Client: The target is an HTH merR-type domain-containing protein from Actinomycetota, possibly a single domain of it: MNPIDVPTEWNDSALLTFEEFCALIHIPQRTVRDWRRRGVGPRFWRFNGTGRLYTTVAEVRRFTNPVNASR

The starting binder is this nanobody: EVQLVESGGGLVQPGGSLRLSCAASGYTVSTSANGWYRQAPGKGREFVAAIFLLGRTHYADSVKGRFTISRDNSKNTVYLQMNSLRAEDTAVYYCAALLGPGGEGSYWGQGTQVTVSS

Computed backbone of the complex, before any changes:
Amino acid sequence: MNPIDVPTEWNDSALLTFEEFCALIHIPQRTVRDWRRRGVGPRFWRFNGTGRLYTTVAEVRRFTNPVNASR
Amino acid sequence: EVQLVESGGGLVQPGGSLRLSCAASGYTVSTSANGWYRQAPGKGREFVAAIFLLGRTHYADSVKGRFTISRDNSKNTVYLQMNSLRAEDTAVYYCAALLGPGGEGSYWGQGTQVTVSS
């Protein structure tokens, strides 16, 4: 996946809905749901009181950036 | 440090309107997610409305069509426009900065009382 520009001014703790995440990375919602079924991709949590899925900017940065690969 | 200060509460008749404001400091509302919660006497804190990072909104079923969450970048402020108020909307309303795992609403204001009574 090419790097996705996640602006530095976005608060790391800010929340994106599942739908916002899919739009941000230009991946269809059904594909990201399949990632979740297989236990891959970014972490999602259920928003209290609604069952709605969300993720954080910090998690998006982790998902879209290379793992610390070398020393 | 993050601070949230609610205002705009008060006594209002059924069918009336109020606009709550949440002045934020220590972060920028337009690059974050924010929400409103409320707590009626003897009840747990209840979700009311959220505005997510990219502008999507979500509302509790009990307030859909009557309440509108918004934000104003120039004032670093989040709003809750409450129309067609009912007695059951009576509660202390809290502004929250919506934060990541284990911390939904980790930064809360002091709350503002809304009382809907004839």

How does it sit on the target?

Consultant: Largely through CDR2. With each chain numbered sequentially, not by an antibody scheme, binder Phe52 lies against target Leu15, Leu16, Thr17 and Phe47. Binder Leu53 and Leu54 cover target Trp10 and Leu16, while the loop's backbone hydrogen-bonds to target Leu15 and Glu20. Thr31 in CDR1 and Gly100 in CDR3 form backbone hydrogen bonds with target Asn11 and Ser13, respectively. The binder's own Phe47, Ala50 and Leu98 gather around the target's Phe47. All structures and outcomes here come from comparing computed models, not from measurement.

Client: What does changing the binder's serine 32 to proline do?

Consultant: This variant is predicted to bind worse. Ser32 brushes target Asn11 and Ala14, whereas proline grazes only Ala14, and a new contact between binder Pro101 and target Thr56 does not compensate. Proline restricts the backbone and lacks an amide hydrogen, which may suit CDR1 poorly. The starting design stays.

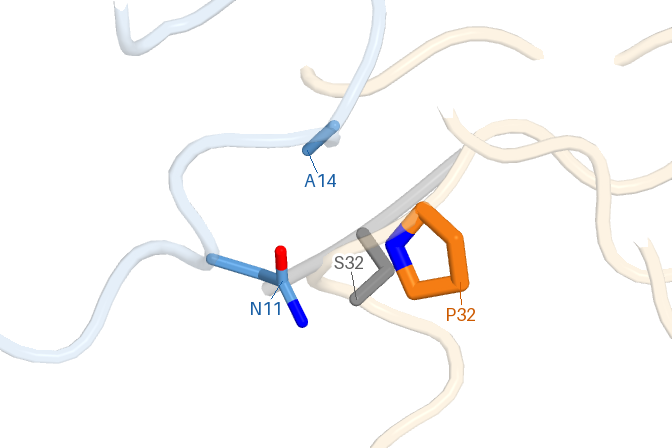
Serine 32 to proline, with the old side chain in gray, the new one in orange, and target Asn11 and Ala14 in blue. The close-ups each come from a single predicted structure, whose polar contacts are dashed; the discussion ignores those that don't recur across predictions.

Client: What about leucine 53 to glycine, glycine 55 to alanine and glycine 100 to phenylalanine?

Consultant: Computed binding goes down sharply, and the variant cannot be placed reliably. It gives up the leucine that rests on target Trp10, Ala14 and Leu16, and adds side chains where the backbone bonds to target Glu20 and Ser13. Either lost packing or crowding could be responsible.

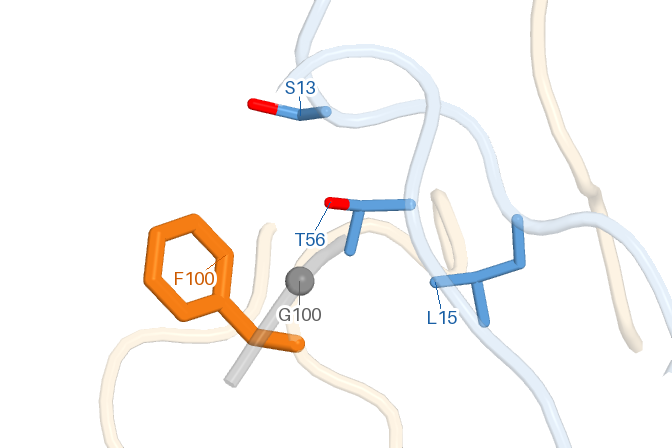
Glycine 100 to phenylalanine, overlaid on the earlier pose near target Ser13, Leu15 and Thr56.

Client: And phenylalanine 52 to leucine on its own?

Consultant: That is a far poorer predicted binder, with no dependable binding geometry. Leucine is still hydrophobic, but it is smaller and lacks the flat ring, so it probably cannot fill the space between target Leu15, Thr17 and Phe47.

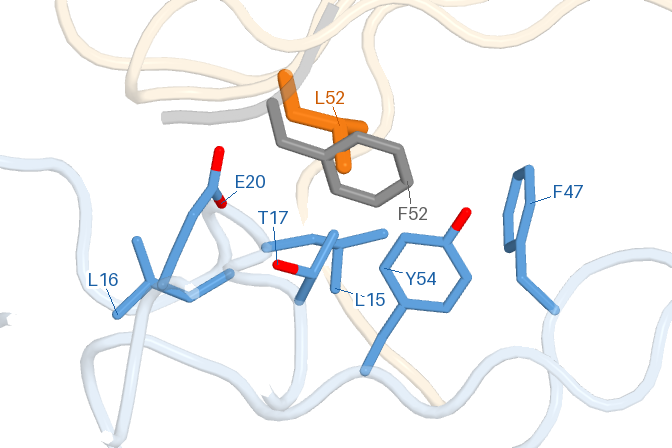
Phenylalanine 52 to leucine, among target Leu15, Leu16, Thr17 and Phe47.

Client: How does leucine 98 to glutamate fare with glycine 100 to valine?

Consultant: The modelled interaction gets weaker. Position 98 leaves target Phe47 and only skims Asn11 and Ser13. Val100 loses the backbone bond to target Ser13 and just reaches Leu15. Binder Thr31 and Leu99 also lose contact with target Trp10 and Ser13, respectively. A carboxylate is a poor partner for a nonpolar ring, and valine may bend the loop differently, but the two effects cannot be separated.

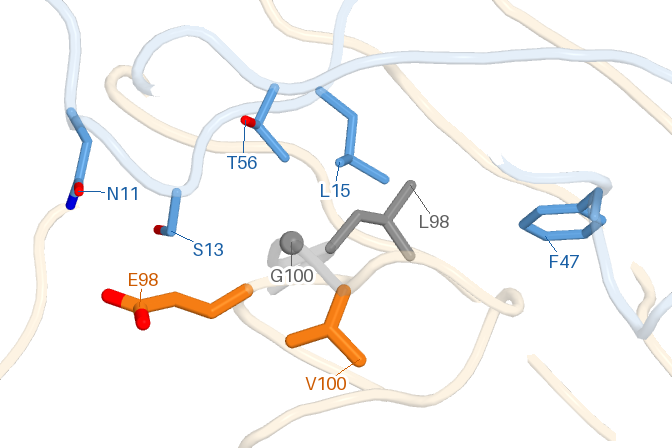
Leucine 98 to glutamate and glycine 100 to valine, near target Asn11, Ser13, Leu15 and Phe47.

Client: What happens with histidine 58 to aspartate?

Consultant: It is predicted to improve binding. His58 simply rests against target Arg52, while aspartate keeps that contact and adds a salt bridge. The charge pairing probably explains the gain, even though the binder's positive Arg56 now lies near the same arginine. This becomes the best design so far.

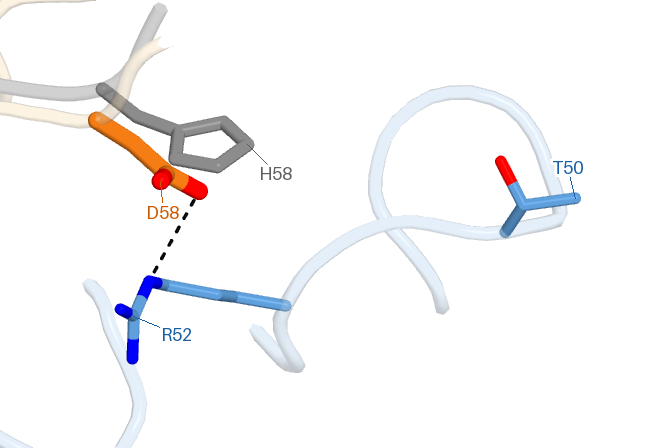
Histidine 58 to aspartate, beside target Thr50 and Arg52.

Client: And from there, aspartate 58 to tyrosine?

Consultant: Computed binding is about the same. Tyrosine gives up the salt bridge but lies against target Thr17 and Arg52 and hydrogen-bonds to Glu19. Binder Arg56 is no longer close to target Arg52, while binder Thr31 loses its contact with target Glu9 and its bond to Asn11. Gains and losses seem to cancel, so a negative charge is not the only option here. Asp58 is kept.

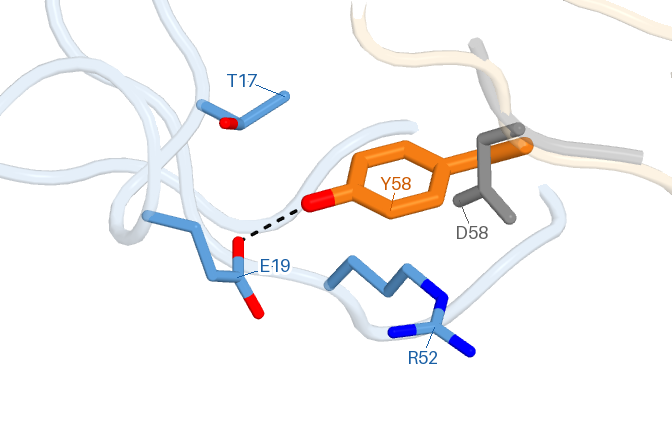
Aspartate 58 to tyrosine, with target Thr17, Glu19 and Arg52.

Client: What does leucine 54 to asparagine do?

Consultant: The variant is predicted to bind much worse, and its position on the target becomes uncertain. Leu54 lies against target Trp10, Leu16 and Glu20. Asparagine is similar in size but polar, which suggests that this patch needs a nonpolar cover.

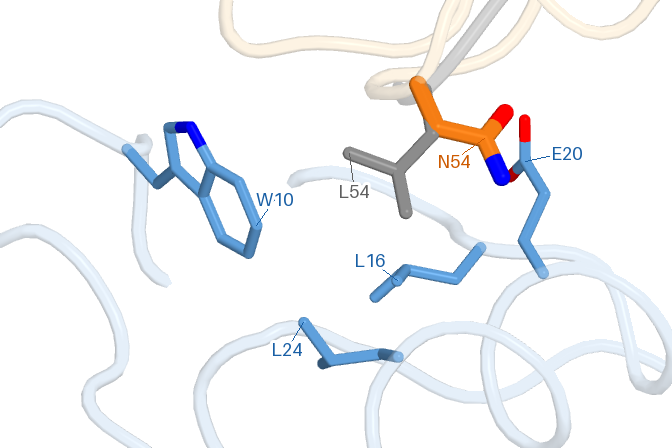
Leucine 54 to asparagine, overlaid on the earlier pose near target Trp10, Leu16, Glu20 and Leu24.

Client: How about threonine 31 to leucine with leucine 98 to valine?

Consultant: The modelled interaction gets far weaker, leaving no trustworthy arrangement to inspect. Thr31 fits against target Glu9 and Trp10, where leucine may be too bulky. Leu98 reaches target Leu15 and Phe47, where valine may be too short. Neither replacement can be blamed alone.

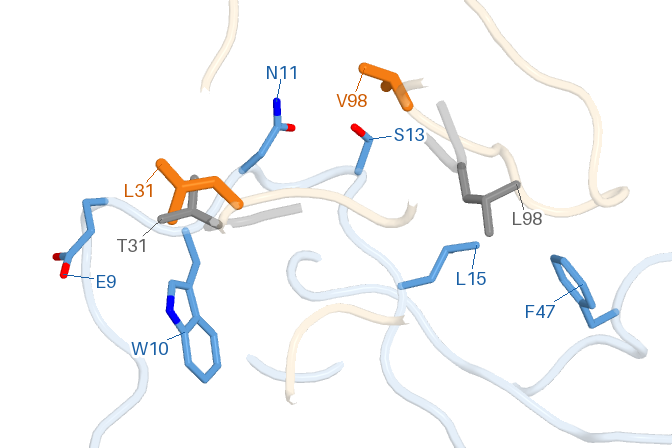
Threonine 31 to leucine and leucine 98 to valine, with target Glu9, Trp10, Leu15 and Phe47.

Client: What about phenylalanine 52 to valine?

Consultant: Computed binding goes down steeply, and the complex is poorly defined. In the best design so far, the ring touches target Leu15, Thr17 and Phe47. The much shorter valine presumably cannot span them.

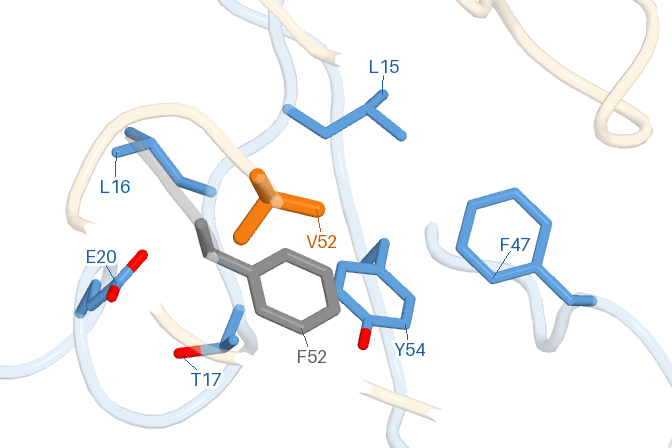
Phenylalanine 52 to valine, facing target Leu15, Thr17 and Phe47.

Client: And phenylalanine 52 to isoleucine?

Consultant: This too is a much poorer predicted binder, with no reliable placement. Isoleucine has one more carbon than valine, yet apparently cannot reproduce the ring's packing either. Together with leucine, these results suggest that the site depends on size and flat shape as well as hydrophobicity.

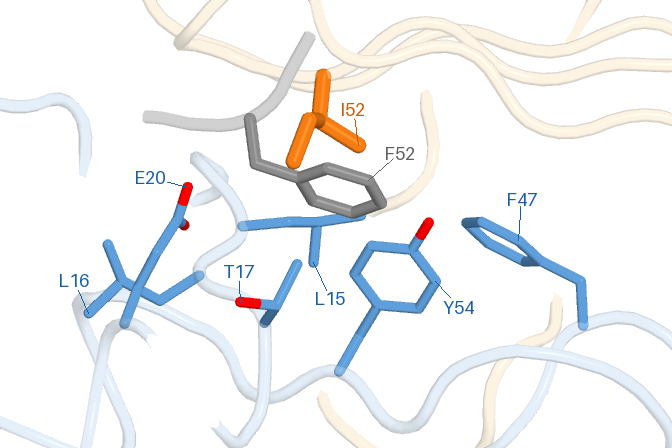
Phenylalanine 52 to isoleucine, facing target Leu15, Thr17 and Phe47.

Client: What comes of serine 32 to tyrosine with arginine 56 to isoleucine?

Consultant: The variant is predicted to bind better. Where serine only grazes target Asn11, Tyr32 lies against it and forms a hydrogen bond. Ile56 keeps the contacts with target Thr17 and Glu20, including the backbone bond to Glu20. It loses contact with target Glu19 but removes a positive charge beside Arg52. Either replacement may contribute, and both are carried forward with Asp58.

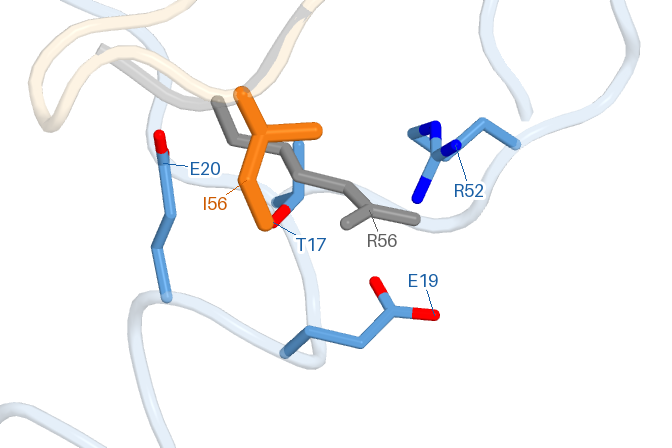
Arginine 56 to isoleucine, near target Thr17, Glu19, Glu20 and Arg52.

Client: What about tyrosine 59 to histidine, leucine 99 to threonine and glycine 103 to aspartate?

Consultant: Computed binding goes up, though the replaced residues' own contacts do not explain it. Position 59 still only brushes target Thr50, position 99 still rests on target Ser13, and position 103 has no stable partner on the target. Elsewhere, binder Pro101 gains contact with target Thr56, and binder Glu104 with target Asn48, so CDR3 may settle differently. All three replacements join the best design so far.

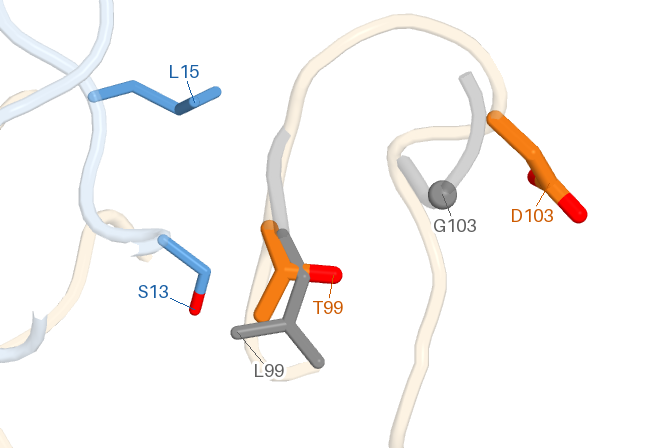
Leucine 99 to threonine and glycine 103 to aspartate, with target Ser13 and Leu15.

Client: How do phenylalanine 52 to glutamine, leucine 54 to isoleucine and leucine 98 to threonine fare?

Consultant: They are predicted to impair binding severely, and no credible complex emerges. Binder Phe52 and Leu98 both touch target Phe47, so making them polar probably strips away some of its hydrophobic cover. Isoleucine also changes the shape offered to target Trp10 and Leu16. Each replacement's share is unknown.

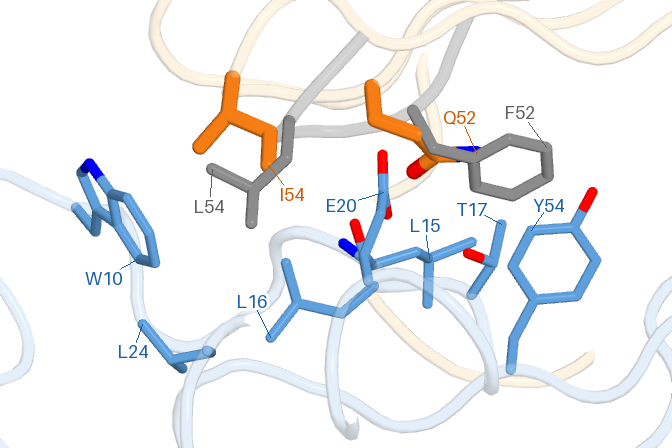
Phenylalanine 52 to glutamine and leucine 54 to isoleucine, near target Trp10, Leu15, Leu16 and Thr17.

Client: And leucine 53 to phenylalanine, aspartate 58 to histidine and glycine 102 to tyrosine?

Consultant: The modelled interaction gets much weaker, with the binder's position unresolved. Histidine removes the carboxylate that pairs with target Arg52, at a position that now also hydrogen-bonds to target Thr50. The new rings may crowd Leu53's site by target Trp10 and the stretch where Gly102's backbone bonds to target Tyr54.

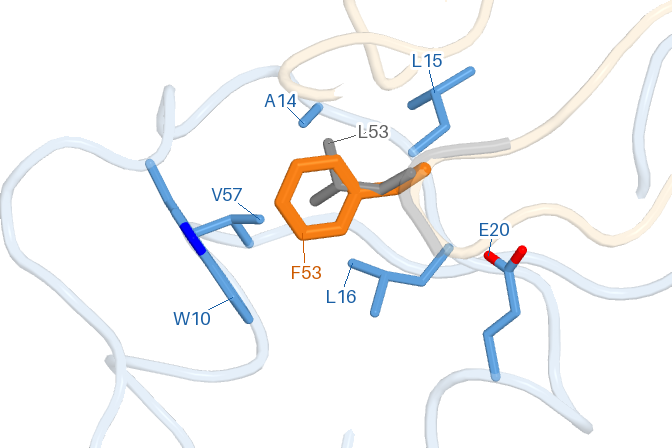
Leucine 53 to phenylalanine, among target Trp10, Ala14, Leu15 and Leu16.

Client: What does leucine 53 to isoleucine do alongside isoleucine 56 to glycine?

Consultant: This variant is predicted to bind worse. Both positions keep their backbone hydrogen bonds, but Ile53 no longer reaches target Ala14, and Gly56 has no side chain to lay against target Thr17, Glu19 and Glu20. Binder Leu54, Pro101 and Glu104 lose contact with target Leu16, Thr56 and Phe47, respectively. That lost packing seems to outweigh new contacts from binder Phe52 to target Leu16 and from binder Asp103 to target Asn48.

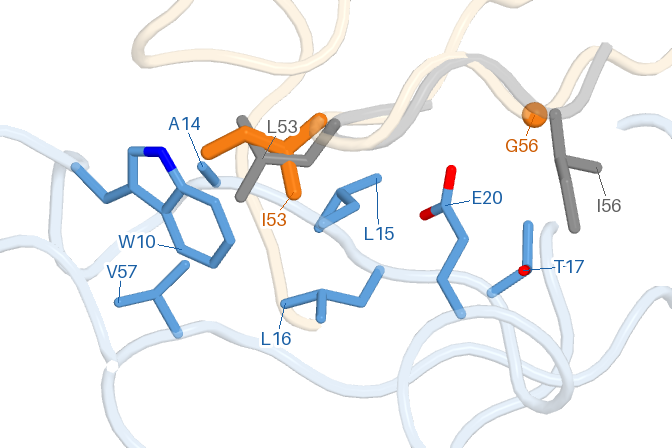
Leucine 53 to isoleucine and isoleucine 56 to glycine, with target Trp10, Ala14, Thr17 and Glu20.

Client: What about leucine 53 to aspartate, leucine 54 to isoleucine and aspartate 58 to glutamate?

Consultant: Computed binding goes down a long way, and the new contacts cannot be trusted. Aspartate would bring a charge to the nonpolar patch at target Trp10 and Leu16, a plausible cause. The reshaped side chain at 54 could also matter, as could glutamate's longer reach toward target Arg52.

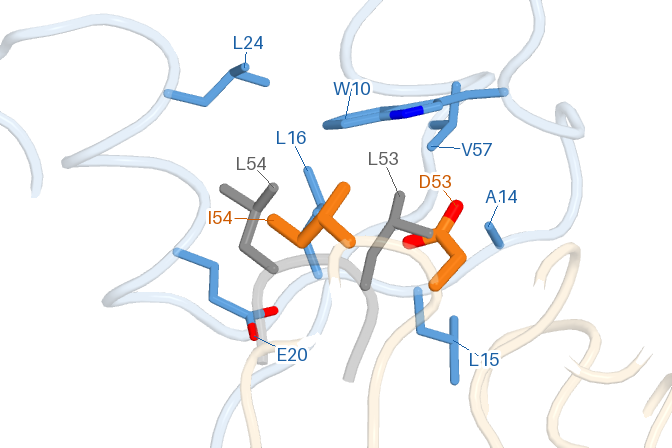
Leucine 53 to aspartate and leucine 54 to isoleucine, near target Trp10, Ala14, Leu16 and Glu20.

Client: And alanine 50 to aspartate, isoleucine 56 to valine and leucine 98 to phenylalanine?

Consultant: The result is a far poorer predicted binder with no clear docking position. Binder Ala50 and Leu98 both touch target Phe47, so the variant may bury a charge beside that ring while also crowding it. Valine offers less surface to target Thr17, Glu19 and Glu20. No single cause is isolated.

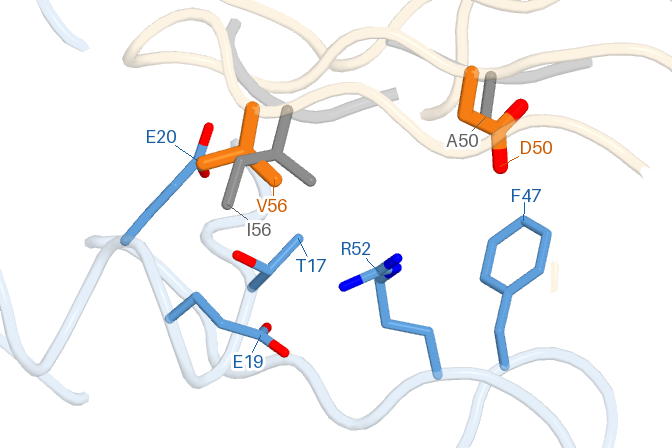
Isoleucine 56 to valine and alanine 50 to aspartate, with target Thr17, Glu19, Glu20 and Phe47.

Client: How about phenylalanine 52 to isoleucine, leucine 53 to valine and leucine 54 to isoleucine?

Consultant: Together they are predicted to impair binding greatly, leaving the fit undetermined. The original residues cover target Trp10, Leu15, Leu16 and Phe47. Isoleucine at 52 causes a large predicted loss even alone, so this says little about the other two, although consecutive beta-branched residues may strain the loop.

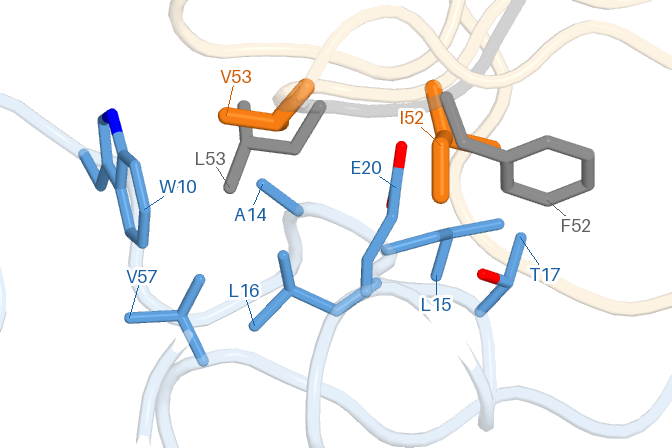
Phenylalanine 52 to isoleucine and leucine 53 to valine, overlaid on the earlier pose near target Trp10, Leu15, Leu16 and Thr17.

Client: Which design comes out best overall?

Consultant: The one carrying Tyr32, Ile56, Asp58, His59, Thr99 and Asp103. It is predicted to bind far better than the start, and its interface is modelled with confidence. Its sequence is: EVQLVESGGGLVQPGGSLRLSCAASGYTVSTYANGWYRQAPGKGREFVAAIFLLGITDHADSVKGRFTISRDNSKNTVYLQMNSLRAEDTAVYYCAALTGPGDEGSYWGQGTQVTVSS

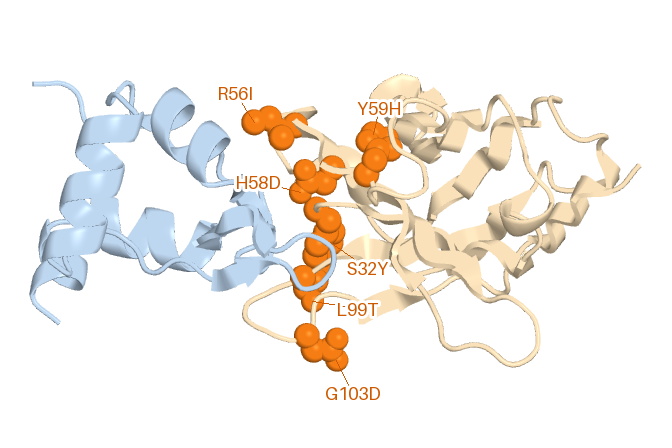
The final complex, with the target in pale blue, the binder in pale orange, and side chains that differ from the start as orange spheres.

Client: So what does this target want from a binder?

Consultant: The predictions favor a closely fitted hydrophobic center in CDR2: Phe52 against target Leu15, Thr17 and Phe47, and leucines at 53 and 54 over target Trp10 and Leu16. Nonpolar binder residues at 47, 50 and 98 complete the cover of target Phe47. Backbone hydrogen bonds tie the loops to target Asn11, Ser13, Leu15, Glu20 and Tyr54, and binder Glu104 bonds to target Asn48 and Tyr54.

Around that center, they favor a partner for target Arg52 at binder position 58, where aspartate and tyrosine do about equally well. Tyr32, which bonds to target Asn11, and the uncharged Ile56 are supported as a pair, and His59, Thr99 and Asp103 only as a group.

The clearest things to avoid are an aliphatic side chain at binder position 52, a polar one such as asparagine at 54, and proline at 32. Less directly, the combined variants argue against charges at 50, 53 or 98, removing the side chain at 53 or 56, and adding bulk at Gly55, Gly100 or Gly102.